Client: What is the target, and where is its binding site?

Consultant: It is a HEAT repeat domain-containing protein from Brugia pahangi, possibly just one domain of it. The site is a mostly helical surface near the N-terminus. Every structure and every judgment of binding here comes from computation, with no experimental measurement behind it.

Client: This is the target sequence: MQKSEAWNSKIIPTIASKVAEQLTLPRWECRDNALSQLTVLVKYGYNGSELIPCITDMVKNDEEPYVRGEALALLNQIGNRTDLNNLAASVLLSDSDSAPRIEAAQILRNGLPQTEKLCLDVIPKILYDEDIALHRIVIDLCAALVIDDRNEELKGLLIKFLEQDEVDCYEELSEMLYGKSKELEQSKDNDDLEYIFNVLAKQDDEDFDKDCYDL

And this is the starting minibinder, 63 residues long: GMYYLVVSRNFLLILKDEKDAEDYYDKAKENAPETFTIYFIEVDEELVSKEDLYDIKQEVFGQ

Predicted structure:
Amino acid sequence: MQKSEAWNSKIIPTIASKVAEQLTLPRWECRDNALSQLTVLVKYGYNGSELIPCITDMVKNDEEPYVRGEALALLNQIGNRTDLNNLAASVLLSDSDSAPRIEAAQILRNGLPQTEKLCLDVIPKILYDEDIALHRIVIDLCAALVIDDRNEELKGLLIKFLEQDEVDCYEELSEMLYGKSKELEQSKDNDDLEYIFNVLAKQDDEDFDKDCYDL
Amino acid sequence: GMYYLVVSRNFLLILKDEKDAEDYYDKAKENAPETFTIYFIEVDEELVSKEDLYDIKQEVFGQ
């Protein structure tokens, strides 16, 4: 949508400038709120390019994990795609908290197929991570890669991972695999995908009422 | 006509009367913590839609 010059050169930049002053405040809630507000302003035409160095530093160095995650989400809107994907891979490998790691995993997932090489590098290193919150998004990422049939190595890893007794799965992941099973009826490897689907469907049945309504 | 905007990190006021906008700006400036800055800006009504301004007010500031 085109906006007037006053909108793009005066109104939006002025509002964004005021909001961005909160990025350096000592309370993390203020920094987190500012990142959310800037993300909305990008939707309304805020460019944000001048903030990329500051926000990138926040992804790497902010003491509050929610701020690191929100900063990464904002970079997803305004940043260079290659730099963002590399940063997301680094965050997923090395951040100590699940919140920014989940955001990083979602960036890599949504960047497919361009992020495939990064995902193939990263997933085997984190698939057995003890952070249970990370488990479900990593499994979702693996499943998305496996269904494309170009990722036979990850298919084998996902099958081995799902054969463990205590794998939690999100209902959305199960529905994703179920919906794609019709696309895969013509695949030569249907048996492996049917096995993955049946494991996920069986797990959802056991936990459905509890996890579905708590999320 | 003009819109008069009083802009802070936690609110956006959209006013049609310059005197009211100046009064709100002065009051907000007196009551704001020293770390808050307040901007006053004027924009021609022909250059921006009322709907867009109120959409930003609600989505950015919850107002």
């Amino acid at each position: 949508m085109q906006k007037s010059e006053a909108w793009n050169s005066k109104i939006i930049p002025t509002i964004a400038s005021k909001v961005a002053e909160q990025l350096t405040l000592p309370r993390w809630e203020c920094r987190d709120n500012a990142l959310s507000q800037l993300t909305v302003l990008v939707k309304y035409g805020y460019n944000g390019s001048e903030l990329i160095p500051c926000i990138t530093d926040m992804v790497k160095n902010d003491e509050e994990p929610y701020v690191r995650g929100e900063a990464l989400a904002l970079l997803n809107q305004i940043g260079n795609r290659t730099d963002l994907n590399n940063l997301a891979a680094s965050v997923l490998l090395s951040d100590s908290d699940s919140a920014p790691r989940i955001e990083a995993a979602q960036i890599l997932r949504n960047g497919l197929p361009q992020t495939e090489k990064l995902c193939l590098d990263v997933i085997p290193k984190i698939l057995y991570d003890e952070d249970i919150a990370l488990h479900r998004i990593v499994i979702d990422l693996c499943a998305a890669l496996v269904i494309d049939d170009r990722n036979e190595e990850l298919k084998g890893l996902l099958i081995k991972f799902l054969e463990q007794d205590e794998v939690d799965c999100y209902e959305e992941l199960s529905e994703m695999l179920y919906g794609k099973s019709k696309e895969l009826e013509q695949s030569k490897d249907n048996d492996d995908l049917e096995y993955i689907f049946n494991v996920l469907a069986k797990q959802d049945d056991e936990d459905f009422d509890k996890d579905c309504y708590d999320l | 006509g003009m819109y008069y905007l009083v802009v802070s990190r936690n609110f956006l006021l959209i006013l049609k009367d310059e005197k009211d906008a100046e009064d709100y700006y002065d009051k907000a400036k007196e009551n704001a913590p020293e770390t808050f800055t307040i901007y006053f800006i004027e924009v021609d009504e022909e250059l921006v839609s009322k709907e867009d301004l109120y959409d930003i007010k609600q989505e950015v500031f919850g107002q």

What does L47E do in the binder?

Consultant: It ranks higher and becomes the template, the design that later mutants build on and are compared with. With leucine in this loop, the binder has no reliably predicted pose. Glu47 rests against the target's Ala6 and makes a backbone hydrogen bond to its Ser4. Glutamate may suit a partly exposed spot, though there are no earlier contacts to compare.

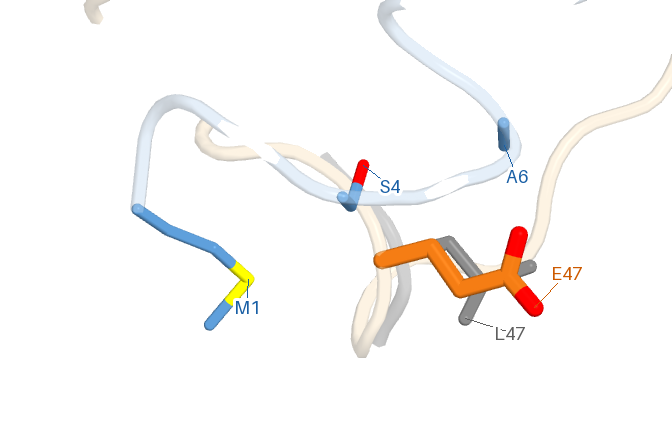
L47E beside the target's Met1, Ser4 and Ala6, with the old side chain gray, the new one orange and target residues blue. Dashes in these pictures mark polar contacts in a single prediction; only those that persist from model to model count as bonds in the text.

Client: How about T35S+E42Q?

Consultant: The pair ranks higher, and both substitutions join the template. In a binder loop, Thr35 has no consistent target contact, while Ser35 only grazes the target's Glu21. On strand 3, Gln42 keeps the backbone hydrogen bond that Glu42 makes to the target's Lys10. Such small differences don't explain the gain, and neither substitution can be credited alone.

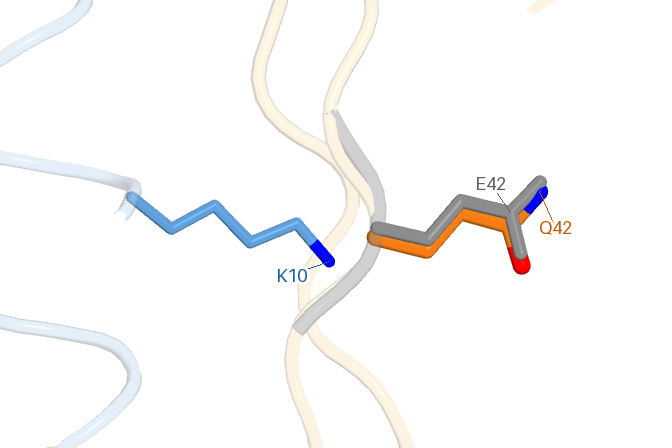
E42Q and the target's Lys10.

Client: What happens with E47F?

Consultant: This mutant ranks lower, so Glu47 stays. Phenylalanine preserves the backbone bond to the target's Ser4 but loses the contact with Ala6. A rigid ring may fit there less well than glutamate's flexible chain.

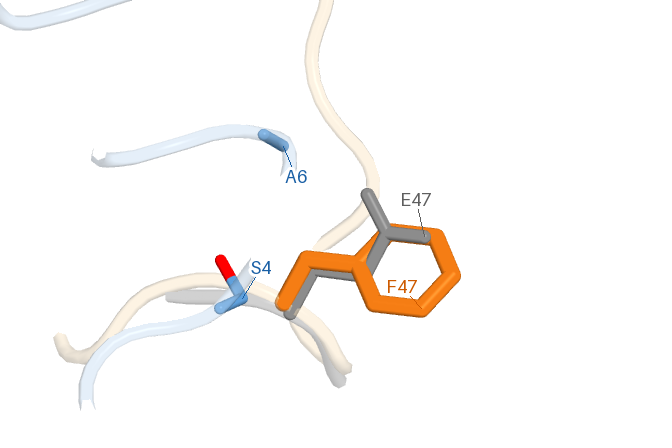
E47F next to the target's Ser4 and Ala6.

Client: And V60H?

Consultant: It ranks far lower. Val60, in the binder's second helix, nestles against the target's Gln37, Val40 and Leu41, with a backbone hydrogen bond to Gln37. With histidine, no dependable pose emerges. A larger, polar ring probably suits this mostly hydrophobic patch poorly.

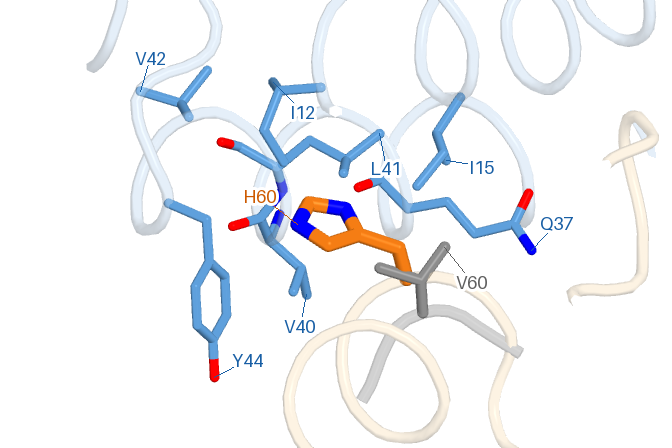
V60H laid onto the earlier design's pose, among target residues including Gln37, Val40 and Leu41.

Client: How does I41H compare?

Consultant: Lower than the template. On binder strand 3, Ile41 lies against the target's Lys10 and Thr14, whereas histidine keeps only Lys10. The binder also loses Gln42's backbone bond to Lys10 and Leu53's contact with the target's Ile11. That suggests isoleucine's branched, nonpolar shape helps seat the surrounding interface.

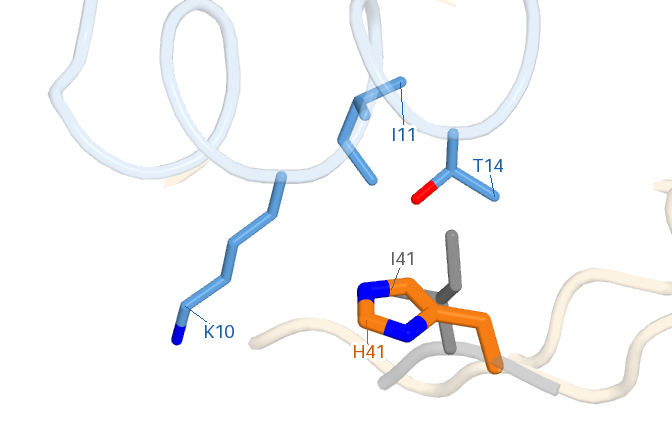
I41H with the target's Lys10, Ile11 and Thr14.

Client: What about R9Y+L53E?

Consultant: Together they rank far lower. In the template, the binder's loop residue Arg9 leans on the target's Lys18 and Gln22, and Leu53 in helix 2 touches the target's Ile11. The mutant cannot be placed with confidence. Putting a charge against isoleucine could be costly, as could trading a flexible arginine for a ring, but the effects can't be separated.

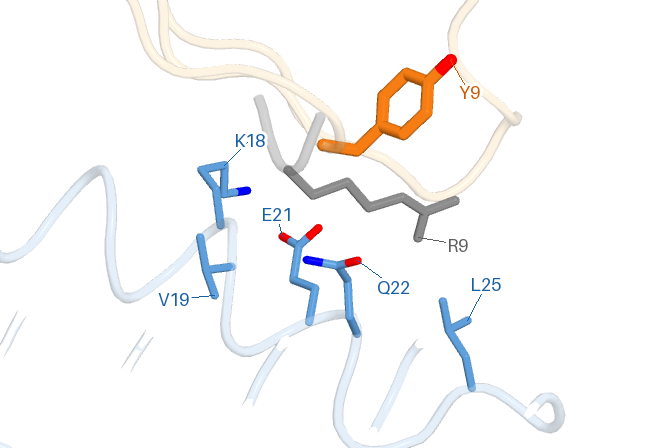
R9Y laid onto the earlier design's pose, near target residues including Lys18 and Gln22.

Client: Where does T37Y land?

Consultant: Far lower in the ranking. From a binder loop, Thr37 hydrogen-bonds to the target's Lys18 and Glu21, and with tyrosine the pose becomes uncertain. Tyrosine has a hydroxyl too, but holds it much farther from the backbone, probably out of position for those partners.

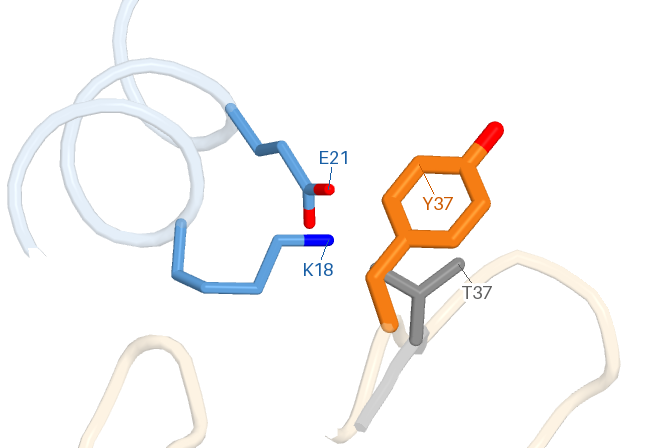
T37Y laid onto the earlier design's pose, with the target's Lys18 and Glu21.

Client: What does E47R give?

Consultant: A design that ranks lower. Arginine retains the backbone bond to the target's Ser4, but the Ala6 contact disappears and the binder shifts. Phenylalanine loses that same contact, so glutamate's advantage may lie in its fit against Ala6. No salt bridge points to a role for its charge.

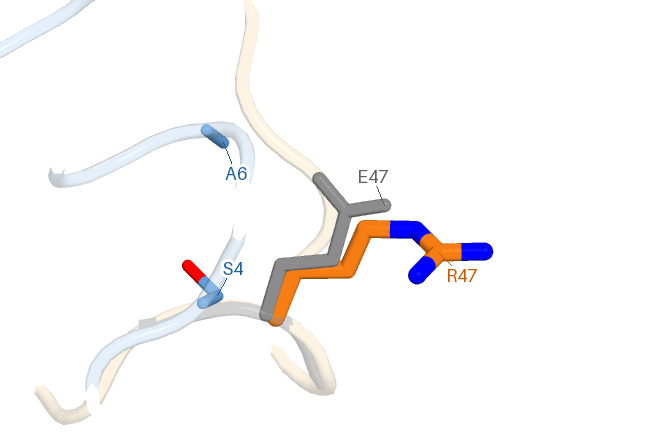
E47R alongside the target's Ser4 and Ala6.

Client: And S8I+I41E?

Consultant: That combination ranks far lower. In the template, Ser8 on binder strand 1 just brushes the target's Lys18, while Ile41 covers Lys10 and Thr14. The mutant has no trustworthy pose. Losing the nonpolar Ile41 is a plausible cause, given the histidine result, but added bulk at position 8 could also contribute.

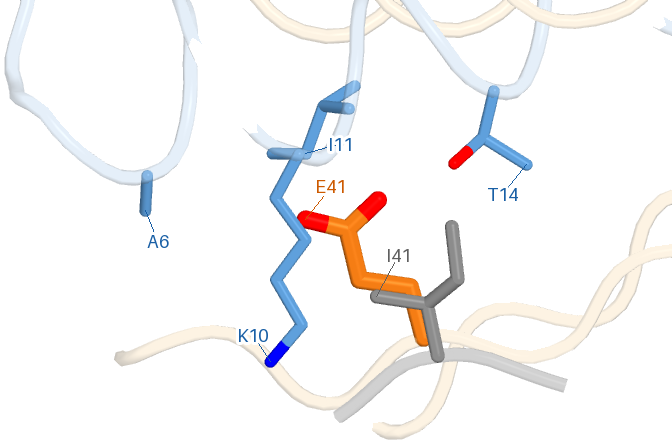
I41E laid onto the earlier design's pose, near the target's Ala6, Lys10, Ile11 and Thr14.

Client: How does T37W fare?

Consultant: It ranks far lower. Thr37's hydrogen bonds to the target's Lys18 and Glu21 give way to a model with no reliable placement. Both aromatic replacements behave alike, suggesting that this loop position needs a small polar side chain.

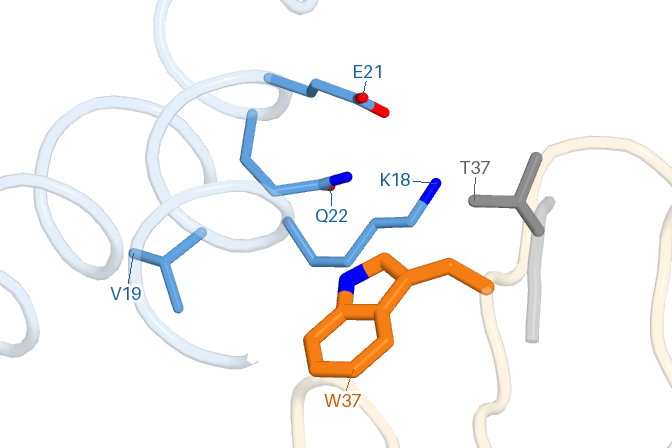
T37W with the target's Lys18, Val19, Glu21 and Gln22.

Client: What comes of Y39D?

Consultant: It ranks far higher and is carried into the template. On binder strand 3, Tyr39 sits against the target's Thr14 and Lys18. Aspartate keeps both contacts and adds a salt bridge to Lys18, which likely explains much of the gain. The hydrophobic contacts also rearrange: the binder's Ile41 picks up the target's Ile11, and its Ile56 exchanges the target's Ile12 for Leu41.

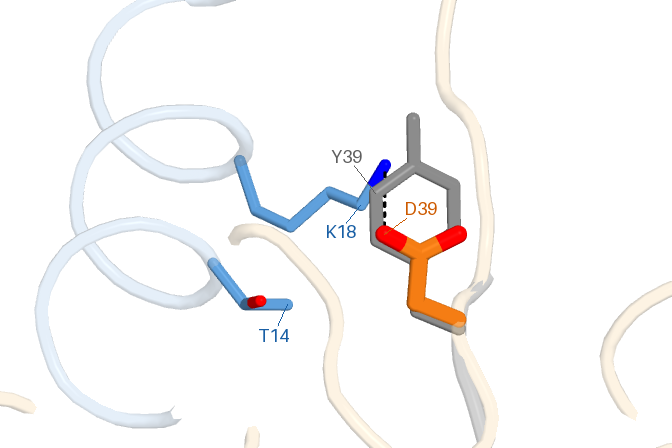
Y39D beside the target's Thr14 and Lys18.

Client: What about V7R?

Consultant: The mutant ranks far lower than the new template. Val7, on binder strand 1, fits against the target's Thr14 and Ile15. Arginine makes no lasting target contact, and the binder adopts a different pose. A long, charged chain seems ill suited to this snug, largely nonpolar spot.

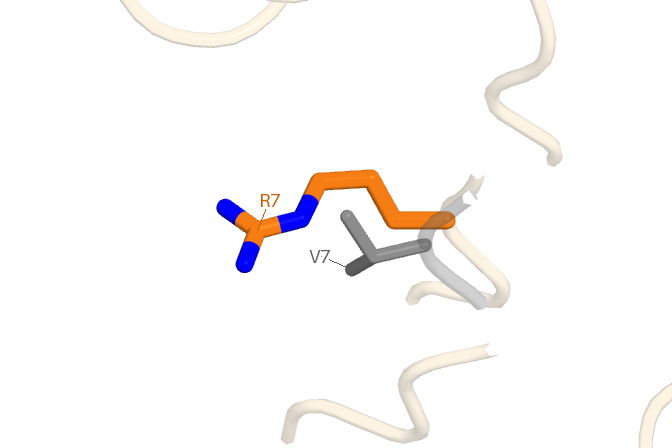
V7R, with the old binder laid onto the new pose and no target residue close enough to draw.

Client: And V48Y?

Consultant: Far lower is where it ranks. The binder's loop residue Val48 contacts the target's Trp7 and Ile11, but tyrosine keeps only Ile11. The pose shifts, Ile41 leaves the target's Lys10, and Glu47 loses both Ser4 and Ala6. The bulkier ring probably pushes this part of the binder out of place.

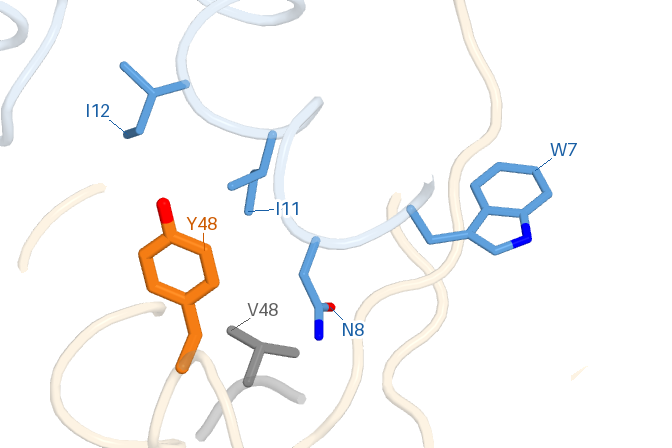
V48Y among the target's Trp7, Asn8, Ile11 and Ile12.

Client: How does V7W do?

Consultant: It ranks far lower. Where valine meets the target's Thr14 and Ile15, tryptophan leaves the binder without a credible pose. Hydrophobicity alone is apparently not enough, and the ring system is probably too large.

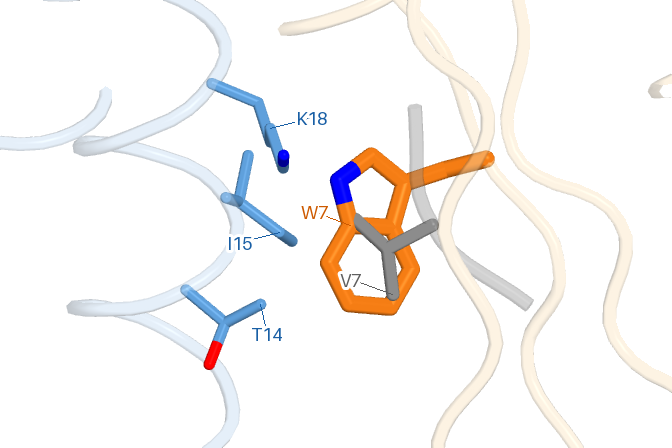
V7W near the target's Thr14, Ile15 and Lys18.

Client: And V7D?

Consultant: This too ranks far lower. Aspartate is near valine in size, yet the contacts with the target's Thr14 and Ile15 give way to an uncertain pose, perhaps because burying a charge is costly. With the arginine and tryptophan results, this suggests the position needs something both compact and nonpolar.

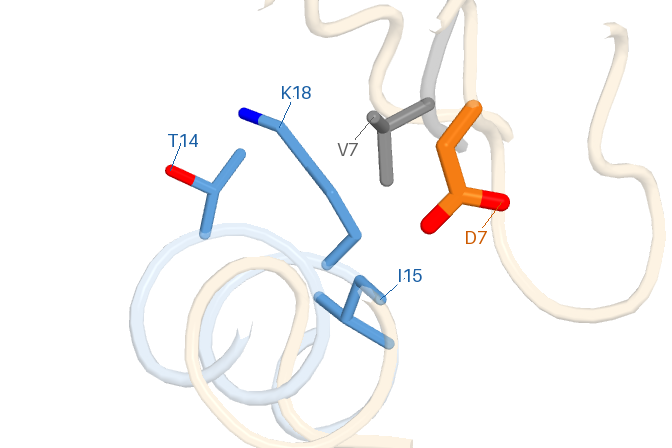
V7D laid onto the earlier design's pose, with the target's Thr14, Ile15 and Lys18.

Client: Which design is best overall?

Consultant: The one carrying T35S+Y39D+E42Q+L47E. It ranks far higher than the start, and its interface is confidently predicted. Its sequence is: GMYYLVVSRNFLLILKDEKDAEDYYDKAKENAPESFTIDFIQVDEEEVSKEDLYDIKQEVFGQ

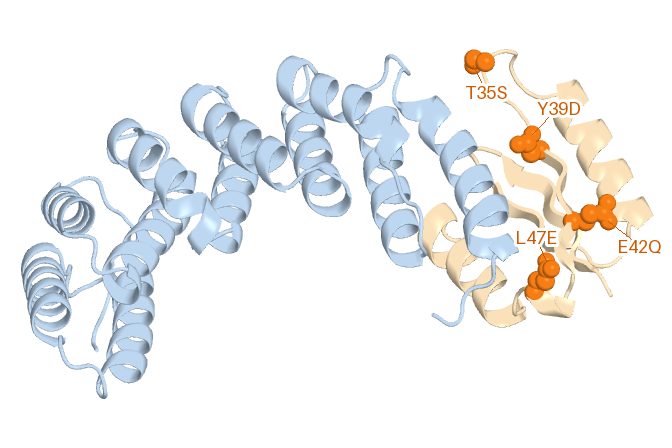
The whole final complex, with the target pale blue, the binder pale orange and side chains that differ from the start as orange spheres.

Client: So what does this target want from a binder?

Consultant: The predictions favor a hydrophobic center of modestly sized side chains: the binder's Val7 on the target's Thr14 and Ile15, Ile41 on Lys10 and Ile11, Val48 on Trp7 and Ile11, and Val60 on Val40 and Leu41. The binder's Leu5, Val43, Leu53, Ile56 and Phe61 extend that surface in the model, though none is tested alone.

Around it, they favor well-placed polar groups: Asp39 pairing with the target's Lys18, a small Thr37 bonding to Lys18 and Glu21, and Glu47 beside Ser4 and Ala6. The binder's Asp52 also forms a modelled salt bridge to the target's Lys3, and its Glu59 a hydrogen bond to Tyr44, both untested.

They disfavor large rings at binder positions 7, 37 and 48, either charge at 7, histidine at 41 or 60, and phenylalanine or arginine at 47.